# Refining a minibinder against a YdhG-like protein

The target is a YdhG-like domain-containing protein from Lentilactobacillus: MPKKPSVRNFNEYVSISAPGAQPLLIGLRNQILSETESVSETISWSQPFFVLPDKKISTSAYKDHVSLQTSLDLTDSITSQAKAAGYTTGQKRLNIKFDQELPTQIISEIIKQSANP

The starting design is a 71-residue minibinder: DEEEEELFNQAYVDFLFEQARKYIKDDETEALEFLAIFLEDYVEDESEEVKLSPEQQELWAEIKRAVKASQ

The site spans the target's strands, carrying Gln47, Phe49, Lys56, Ser58, Tyr62, Gln69 and Arg93, and loops carrying Pro5, Trp45, Lys63 and Lys92. The binder's first helix lies along target Pro5 and Trp45, its second crosses the strands, and the following loop reaches target Lys63. Below, residues belong to the binder unless marked as the target's.

All structures and binding changes here are a model's predictions for each variant, not measurements.

## 1. Glu48 to His

With loop residue Glu48 changed to His, predicted binding is about the same. Histidine still rests against target Tyr62 but loses the hydrogen bond to the backbone of target Lys63, so that bond seems dispensable. The starting design remains the current lead.

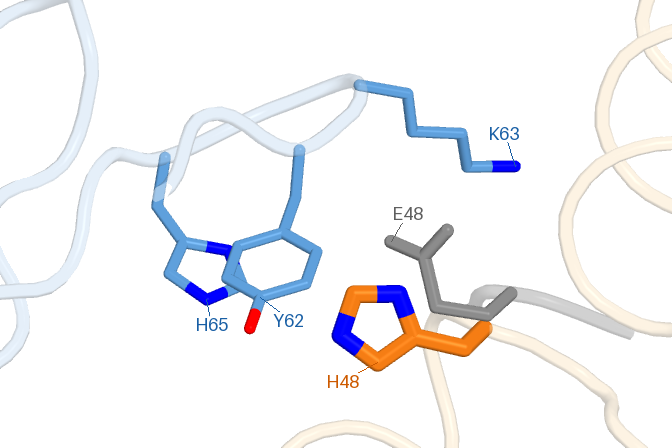
Glu48 to His near target Tyr62, Lys63 and His65, with the old side chain gray, the new one orange and target residues blue. Dashes in these pictures mark polar contacts in a single prediction; some don't hold up in repeat predictions, and the text doesn't count them.

## 2. Glu46 to Tyr

Changing Glu46 to Tyr, in the same loop, gives a large predicted gain. Glutamate had no lasting contact, whereas tyrosine lies against target Lys63, and Phe38 and Asp45 now meet target Tyr62. An aromatic ring suits lysine's long carbon chain and may anchor this end of the interface. This variant becomes the current lead.

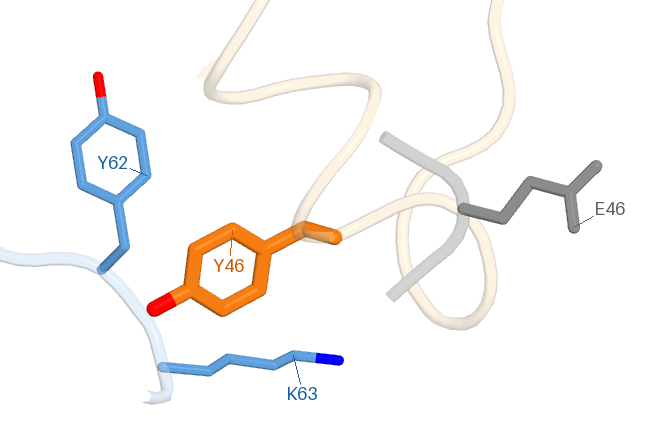
Glu46 to Tyr beside target Tyr62 and Lys63, with the old binder overlaid on the new pose.

## 3. Ala20 to Gly

The Ala20 to Gly variant is predicted to bind far worse and is dropped. Neither residue holds a contact with the target, so the cause is probably indirect. Glycine's flexibility may loosen the first helix, where Tyr12 and Phe15 lose touch with target Pro5 and Lys4, respectively.

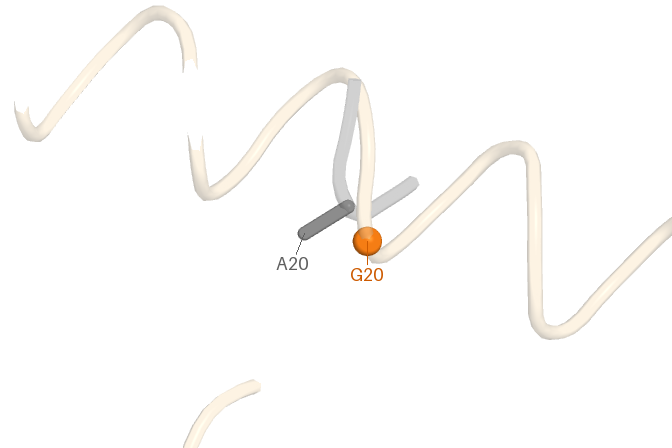
Ala20 to Gly, with no target residue close enough to be drawn.

## 4. Phe8 to Met

Replacing Phe8 with Met in the first helix brings a large predicted loss, and Phe8 stays. Both side chains reach target Pro5, though Tyr12 no longer does. The contacts explain little, but a flat, rigid ring may seat against proline more snugly than a flexible chain.

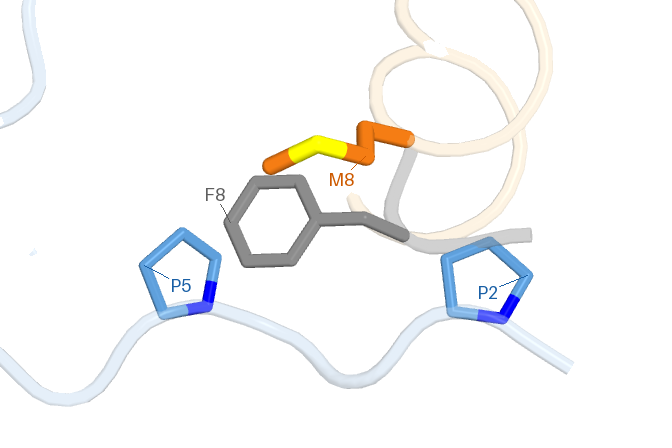
Phe8 to Met beside target Pro2 and Pro5.

## 5. Tyr12 to His, Tyr46 to Phe

Together, Tyr12 to His and Tyr46 to Phe come out far behind in the prediction. His12 keeps the contact with target Pro5 and the hydrogen bond to target Trp45's backbone. The binder shifts, however, and Phe46, lacking a hydroxyl, meets target His65 instead of Lys63. Either edit could be responsible, and neither is kept.

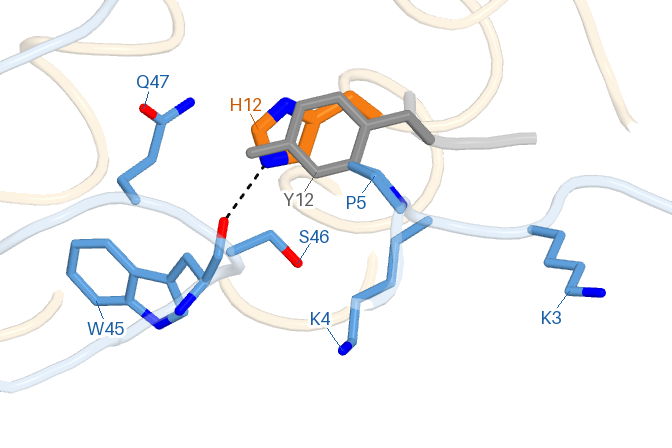
Tyr12 to His among target Lys4, Pro5, Trp45 and Gln47.

## 6. Ala11 to Met, Phe15 to Met, Leu35 to Pro, Tyr46 to Trp

Combining Ala11 to Met, Phe15 to Met, Leu35 to Pro and Tyr46 to Trp makes a much poorer predicted binder. Met11 reaches target Met1 and Lys3, while Met15 and Pro35 retain their predecessors' partners. The binder moves, with Trp46 leaving target Lys63 to hydrogen-bond with target His65. Proline may also distort the second helix, but no cause is isolated. All are discarded.

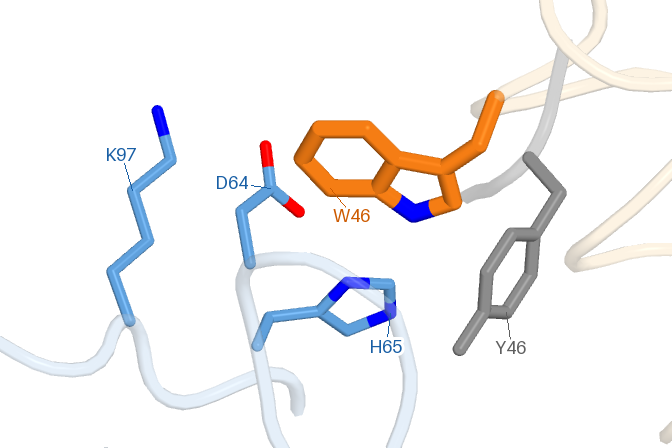
Tyr46 to Trp near target Asp64, His65 and Lys97, with the old binder overlaid on the new pose.

## 7. Ile37 to Pro

Ile37 to Pro, in the second helix, is predicted to bind worse. Isoleucine fitted against target Gln69 and Lys92; proline only grazes target Gln69 and Arg93, and Glu33 loses its salt bridge to target Lys92. Proline probably costs both side-chain reach and helix regularity, since it lacks a backbone NH. Ile37 stays.

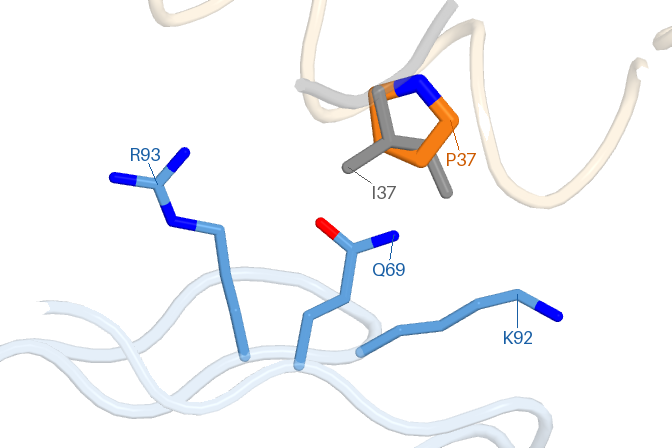
Ile37 to Pro beside target Gln69, Lys92 and Arg93.

## 8. Glu33 to Gln, Phe38 to Trp, Asp41 to Glu, Glu49 to Ile

The variant with Glu33 to Gln, Phe38 to Trp, Asp41 to Glu and Glu49 to Ile suffers a large predicted loss. The model cannot place it reliably, so its contacts are unknown. It removes the charges that paired Glu33 with target Lys92 and Glu49 with target Lys63, and tryptophan might crowd the strands. The current lead stands.

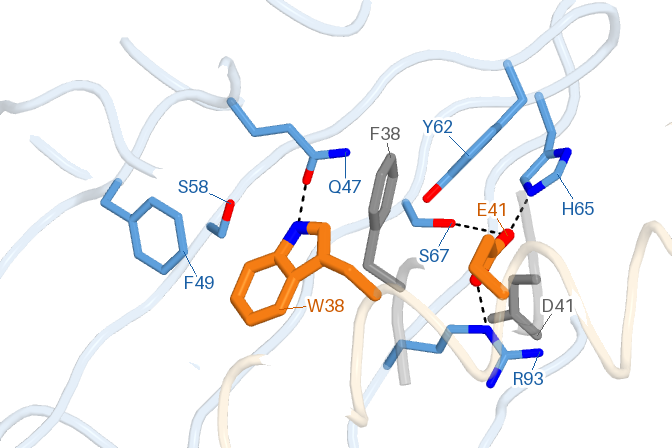
Phe38 to Trp and Asp41 to Glu near target Gln47, Phe49, Tyr62 and Arg93.

## 9. Glu33 to Ile

Changing Glu33 to Ile yields a better predicted binder. The salt bridge to target Lys92 gives way to close contact with that lysine and target Ser71, while Gln19 and Tyr23 settle against target Trp45. Exposed salt bridges compete with water, so covering this patch with a branched hydrophobic side chain may be worth more. Ile33 joins the current lead.

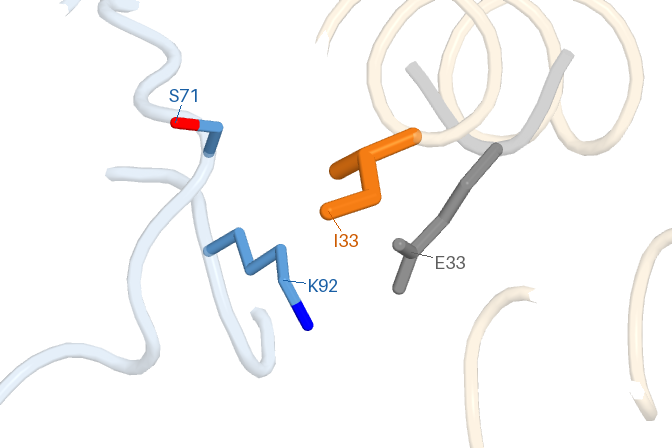
Glu33 to Ile beside target Ser71 and Lys92.

## 10. Phe38 to Ala, Glu48 to Ile

Pairing Phe38 to Ala with Glu48 to Ile is predicted to weaken binding greatly. Phenylalanine lay against target Trp45, Gln47 and Phe49, a surface alanine scarcely reaches. Ile48 also gives up the salt bridge Glu48 now makes with target Lys63. Since position 48 tolerated histidine earlier, the missing ring is the likelier cause. Both edits are dropped.

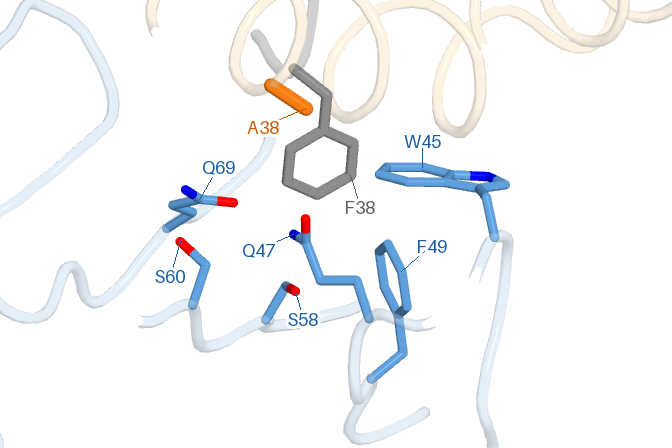
Phe38 to Ala facing target Trp45, Gln47, Phe49 and Ser58.

## 11. Ile33 to Leu, Phe34 to Met, Phe38 to Tyr, Asp41 to Glu

Ile33 to Leu, Phe34 to Met, Phe38 to Tyr and Asp41 to Glu jointly fall far behind in the prediction. Leu33 loses target Ser71 and Lys92, and Met34 keeps most of the ring's partners but not target Ser58. Tyr38 hydrogen-bonds to that serine, and Glu41 to target His65 and Ser67. These new bonds may not make up for a poorer hydrophobic fit. None of the edits is kept.

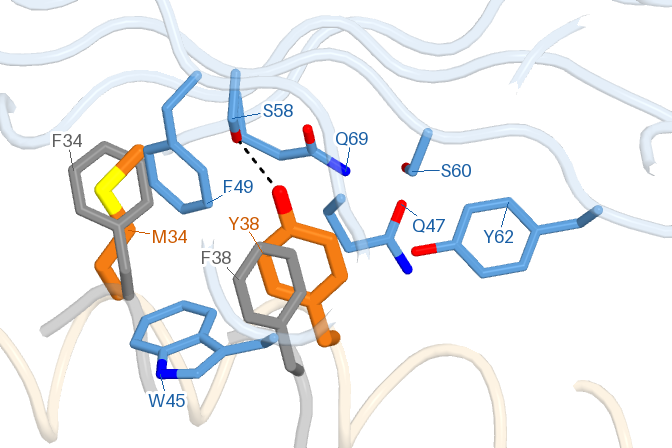
Phe34 to Met and Phe38 to Tyr near target Trp45, Phe49, Ser58 and Gln69.

## 12. Phe38 to Asp

On its own, Phe38 to Asp is predicted to bind far worse. Aspartate leaves target Trp45, Gln47 and Phe49 for a salt bridge with target Lys4 and a hydrogen bond with target Tyr62. The binder shifts, and Tyr12 and Phe15 both lose target Trp45. A small charged group seems a poor substitute for a ring on this partly aromatic surface, so Phe38 stays.

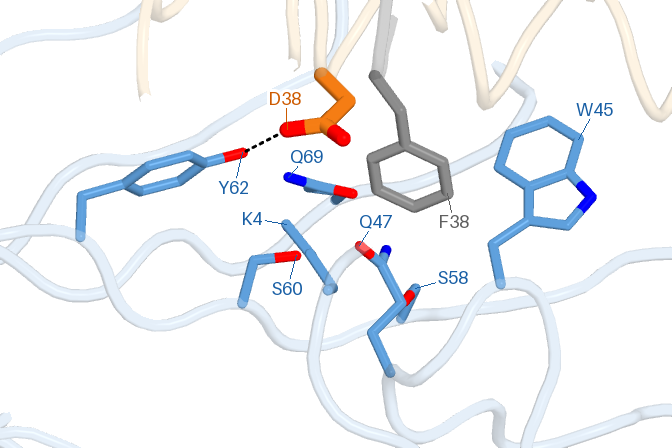
Phe38 to Asp among target Lys4, Trp45, Gln47 and Tyr62.

## 13. Glu4 to Asp, Glu30 to Leu, Ile37 to Leu, Glu48 to Gln

The set of Glu4 to Asp, Glu30 to Leu, Ile37 to Leu and Glu48 to Gln is a poorer predicted binder. Position 4 stays clear of the target. Leu30 forfeits hydrogen bonds to target Ser71 and the backbone of target Lys56, Leu37 trades target Gln69 for Arg93, and Gln48 lacks the salt bridge to target Lys63. Any of these could contribute, and the set is discarded.

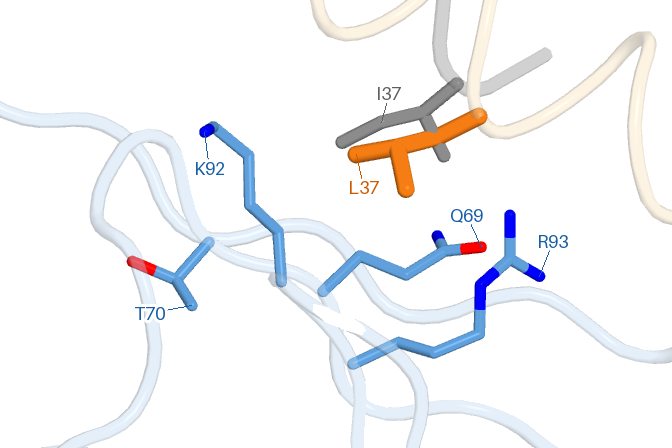
Ile37 to Leu beside target Gln69, Thr70, Lys92 and Arg93.

## 14. Phe8 to Lys, Phe38 to Met

Phe8 to Lys with Phe38 to Met produces a predicted loss, and neither is adopted. Lys8 lets go of target Lys3 and Pro5, perhaps repelled by that lysine-rich stretch. Met38 still meets target Trp45 and Gln47 but misses target Phe49. Each edit removes an interface ring, so their effects cannot be separated.

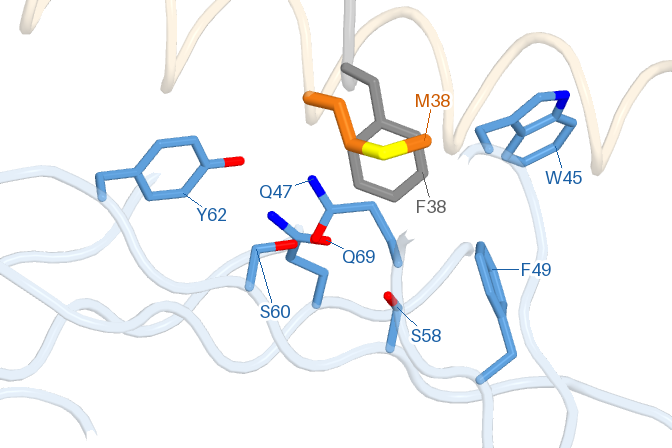
Phe38 to Met facing target Trp45, Gln47 and Phe49.

## 15. Leu35 to Met, Asp41 to Glu

With Leu35 to Met and Asp41 to Glu, the prediction is essentially level. Methionine takes over leucine's contact with target Trp45. The longer Glu41 keeps the salt bridge to target Arg93 and hydrogen-bonds to target His65 and Ser67 instead of Tyr62. This suggests Glu41 was not the main problem in variants 8 and 11. The current lead is unchanged.

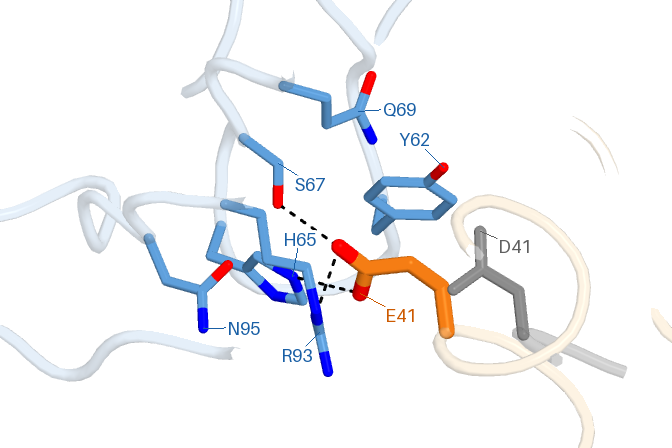
Asp41 to Glu among target Tyr62, His65, Ser67 and Arg93.

## 16. Glu4 to Ala, Ile33 to Tyr, Phe34 to Tyr, Phe38 to Gln

Glu4 to Ala, Ile33 to Tyr, Phe34 to Tyr and Phe38 to Gln together are predicted to bind much worse. No trustworthy arrangement of the complex emerges, so contacts offer no explanation. Adding polar groups at positions 33, 34 and 38 plausibly spoils the second helix's hydrophobic face. The edits are dropped.

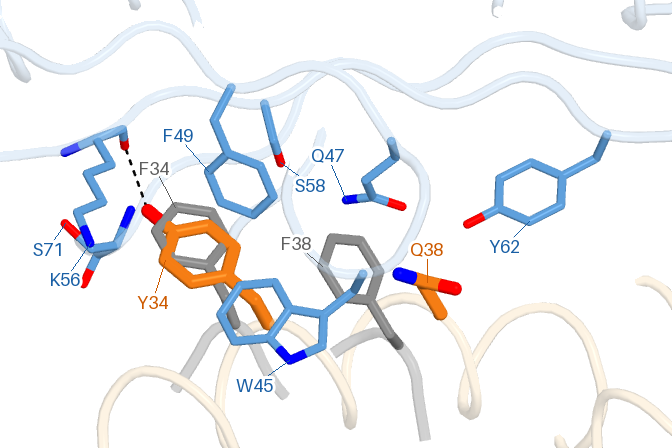
Phe34 to Tyr and Phe38 to Gln near target Trp45, Phe49, Lys56 and Ser58.

## 17. Ala31 to Asp, Asp41 to Gln

Ala31 to Asp with Asp41 to Gln comes out ahead in the prediction. Alanine touched target Trp45, whereas Asp31 forms a salt bridge with target Lys56. Gln41 replaces the salt bridge to target Arg93 with a hydrogen bond and lies against target Tyr62 and His65. Ala11 and Tyr12 also gain backbone hydrogen bonds to target Lys3. The new charge pair or glutamine's reach could explain the gain, and both edits enter the current lead.

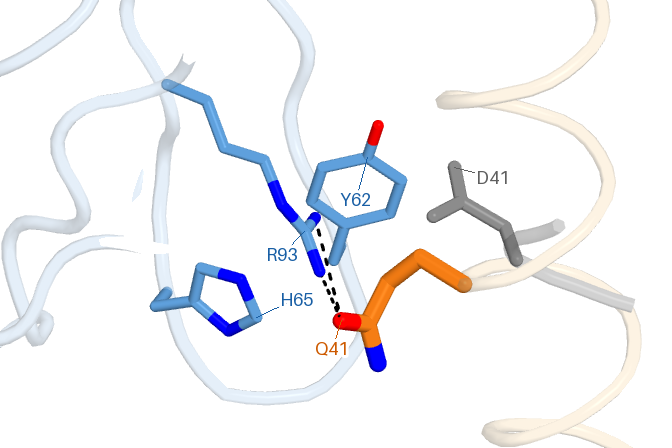
Asp41 to Gln beside target Tyr62, His65 and Arg93.

## 18. Gln19 to Glu, Tyr23 to Leu, Tyr42 to Met, Asp45 to Ser

Gln19 to Glu, Tyr23 to Leu, Tyr42 to Met and Asp45 to Ser add up to a predicted gain. Glu19 accepts a hydrogen bond from target Trp45 as Leu23 gives up the one tyrosine made. Met42 rests against target Tyr62, which Tyr42 only brushed, while Ser45 loses aspartate's hydrogen bonds to target Lys63. Phe38 regains target Phe49, but the backbone bonds to target Lys3 disappear. A closer fit across the strands may outweigh the losses. The whole set is carried forward.

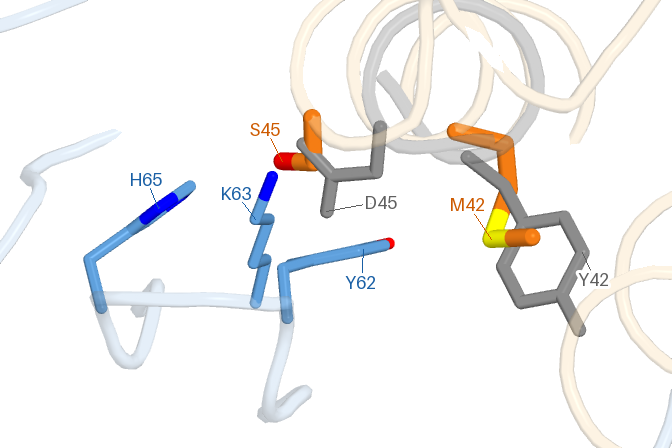
Asp45 to Ser and Tyr42 to Met near target Tyr62, Lys63 and His65.

## 19. Leu35 to Val, Ala61 to Asp

Leu35 to Val plus Ala61 to Asp leaves predicted binding much as it was. The smaller valine still touches target Trp45, and position 61, in the third helix, engages the target with neither residue. The current lead stays.

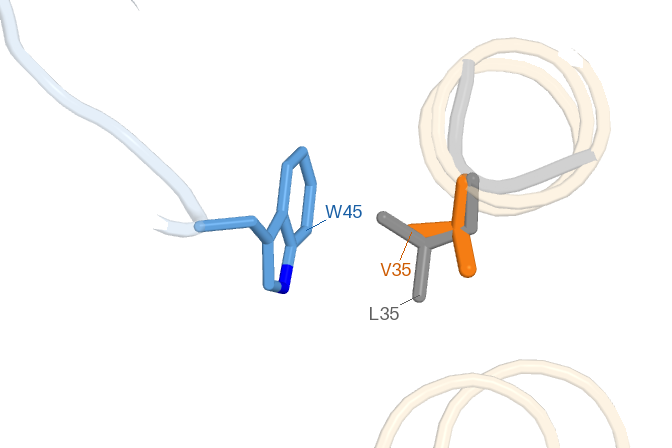
Leu35 to Val beside target Trp45.

## The final design

Variant 18 is the best overall, with a confidently modelled interface and far better predicted binding than the start. It carries Glu19, Leu23, Asp31, Ile33, Gln41, Met42, Ser45 and Tyr46.

Its sequence is: DEEEEELFNQAYVDFLFEEARKLIKDDETEDLIFLAIFLEQMVESYSEEVKLSPEQQELWAEIKRAVKASQ

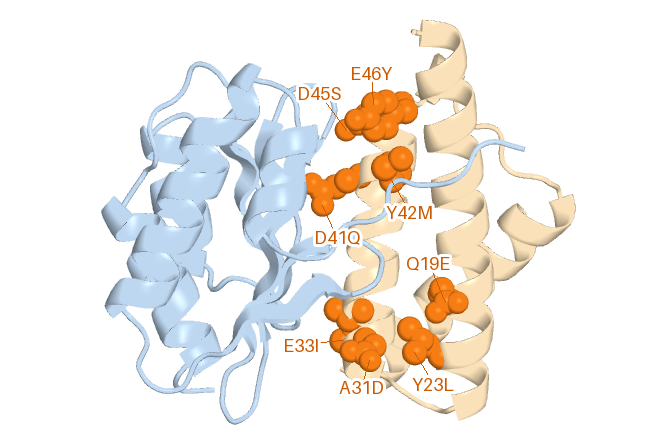
The final complex, with the target pale blue, the binder pale orange and side chains that differ from the start as orange spheres.

## What this target wants

The predictions favor a hydrophobic second helix across the target's strands: Phe34 and Phe38 over target Phe49, Ser58 and Gln69, with Ile33 and Ile37 against target Lys92. Every variant replacing Phe38 falls behind, although only aspartate is tested alone. Position 35, beside target Trp45, appears to accept Leu, Met or Val.

Aromatic rings are also favored at both ends. Phe8 meets target Pro5, Tyr12 and Phe15 engage target Trp45, and Tyr46, the source of the largest predicted gain from a single edit, lies against target Tyr62 and Lys63.

Around this core, the best model uses polar partners: Glu19 for target Trp45, Glu30 for target Ser71, Asp31 for target Lys56, and Glu40, Gln41 and Glu44 for target Arg93. Their individual contributions are not isolated.

The predictions argue against glycine at position 20, proline in the second helix, charge at position 38 and giving up the ring at position 8. They also caution against assuming that a salt bridge beats a close hydrophobic fit.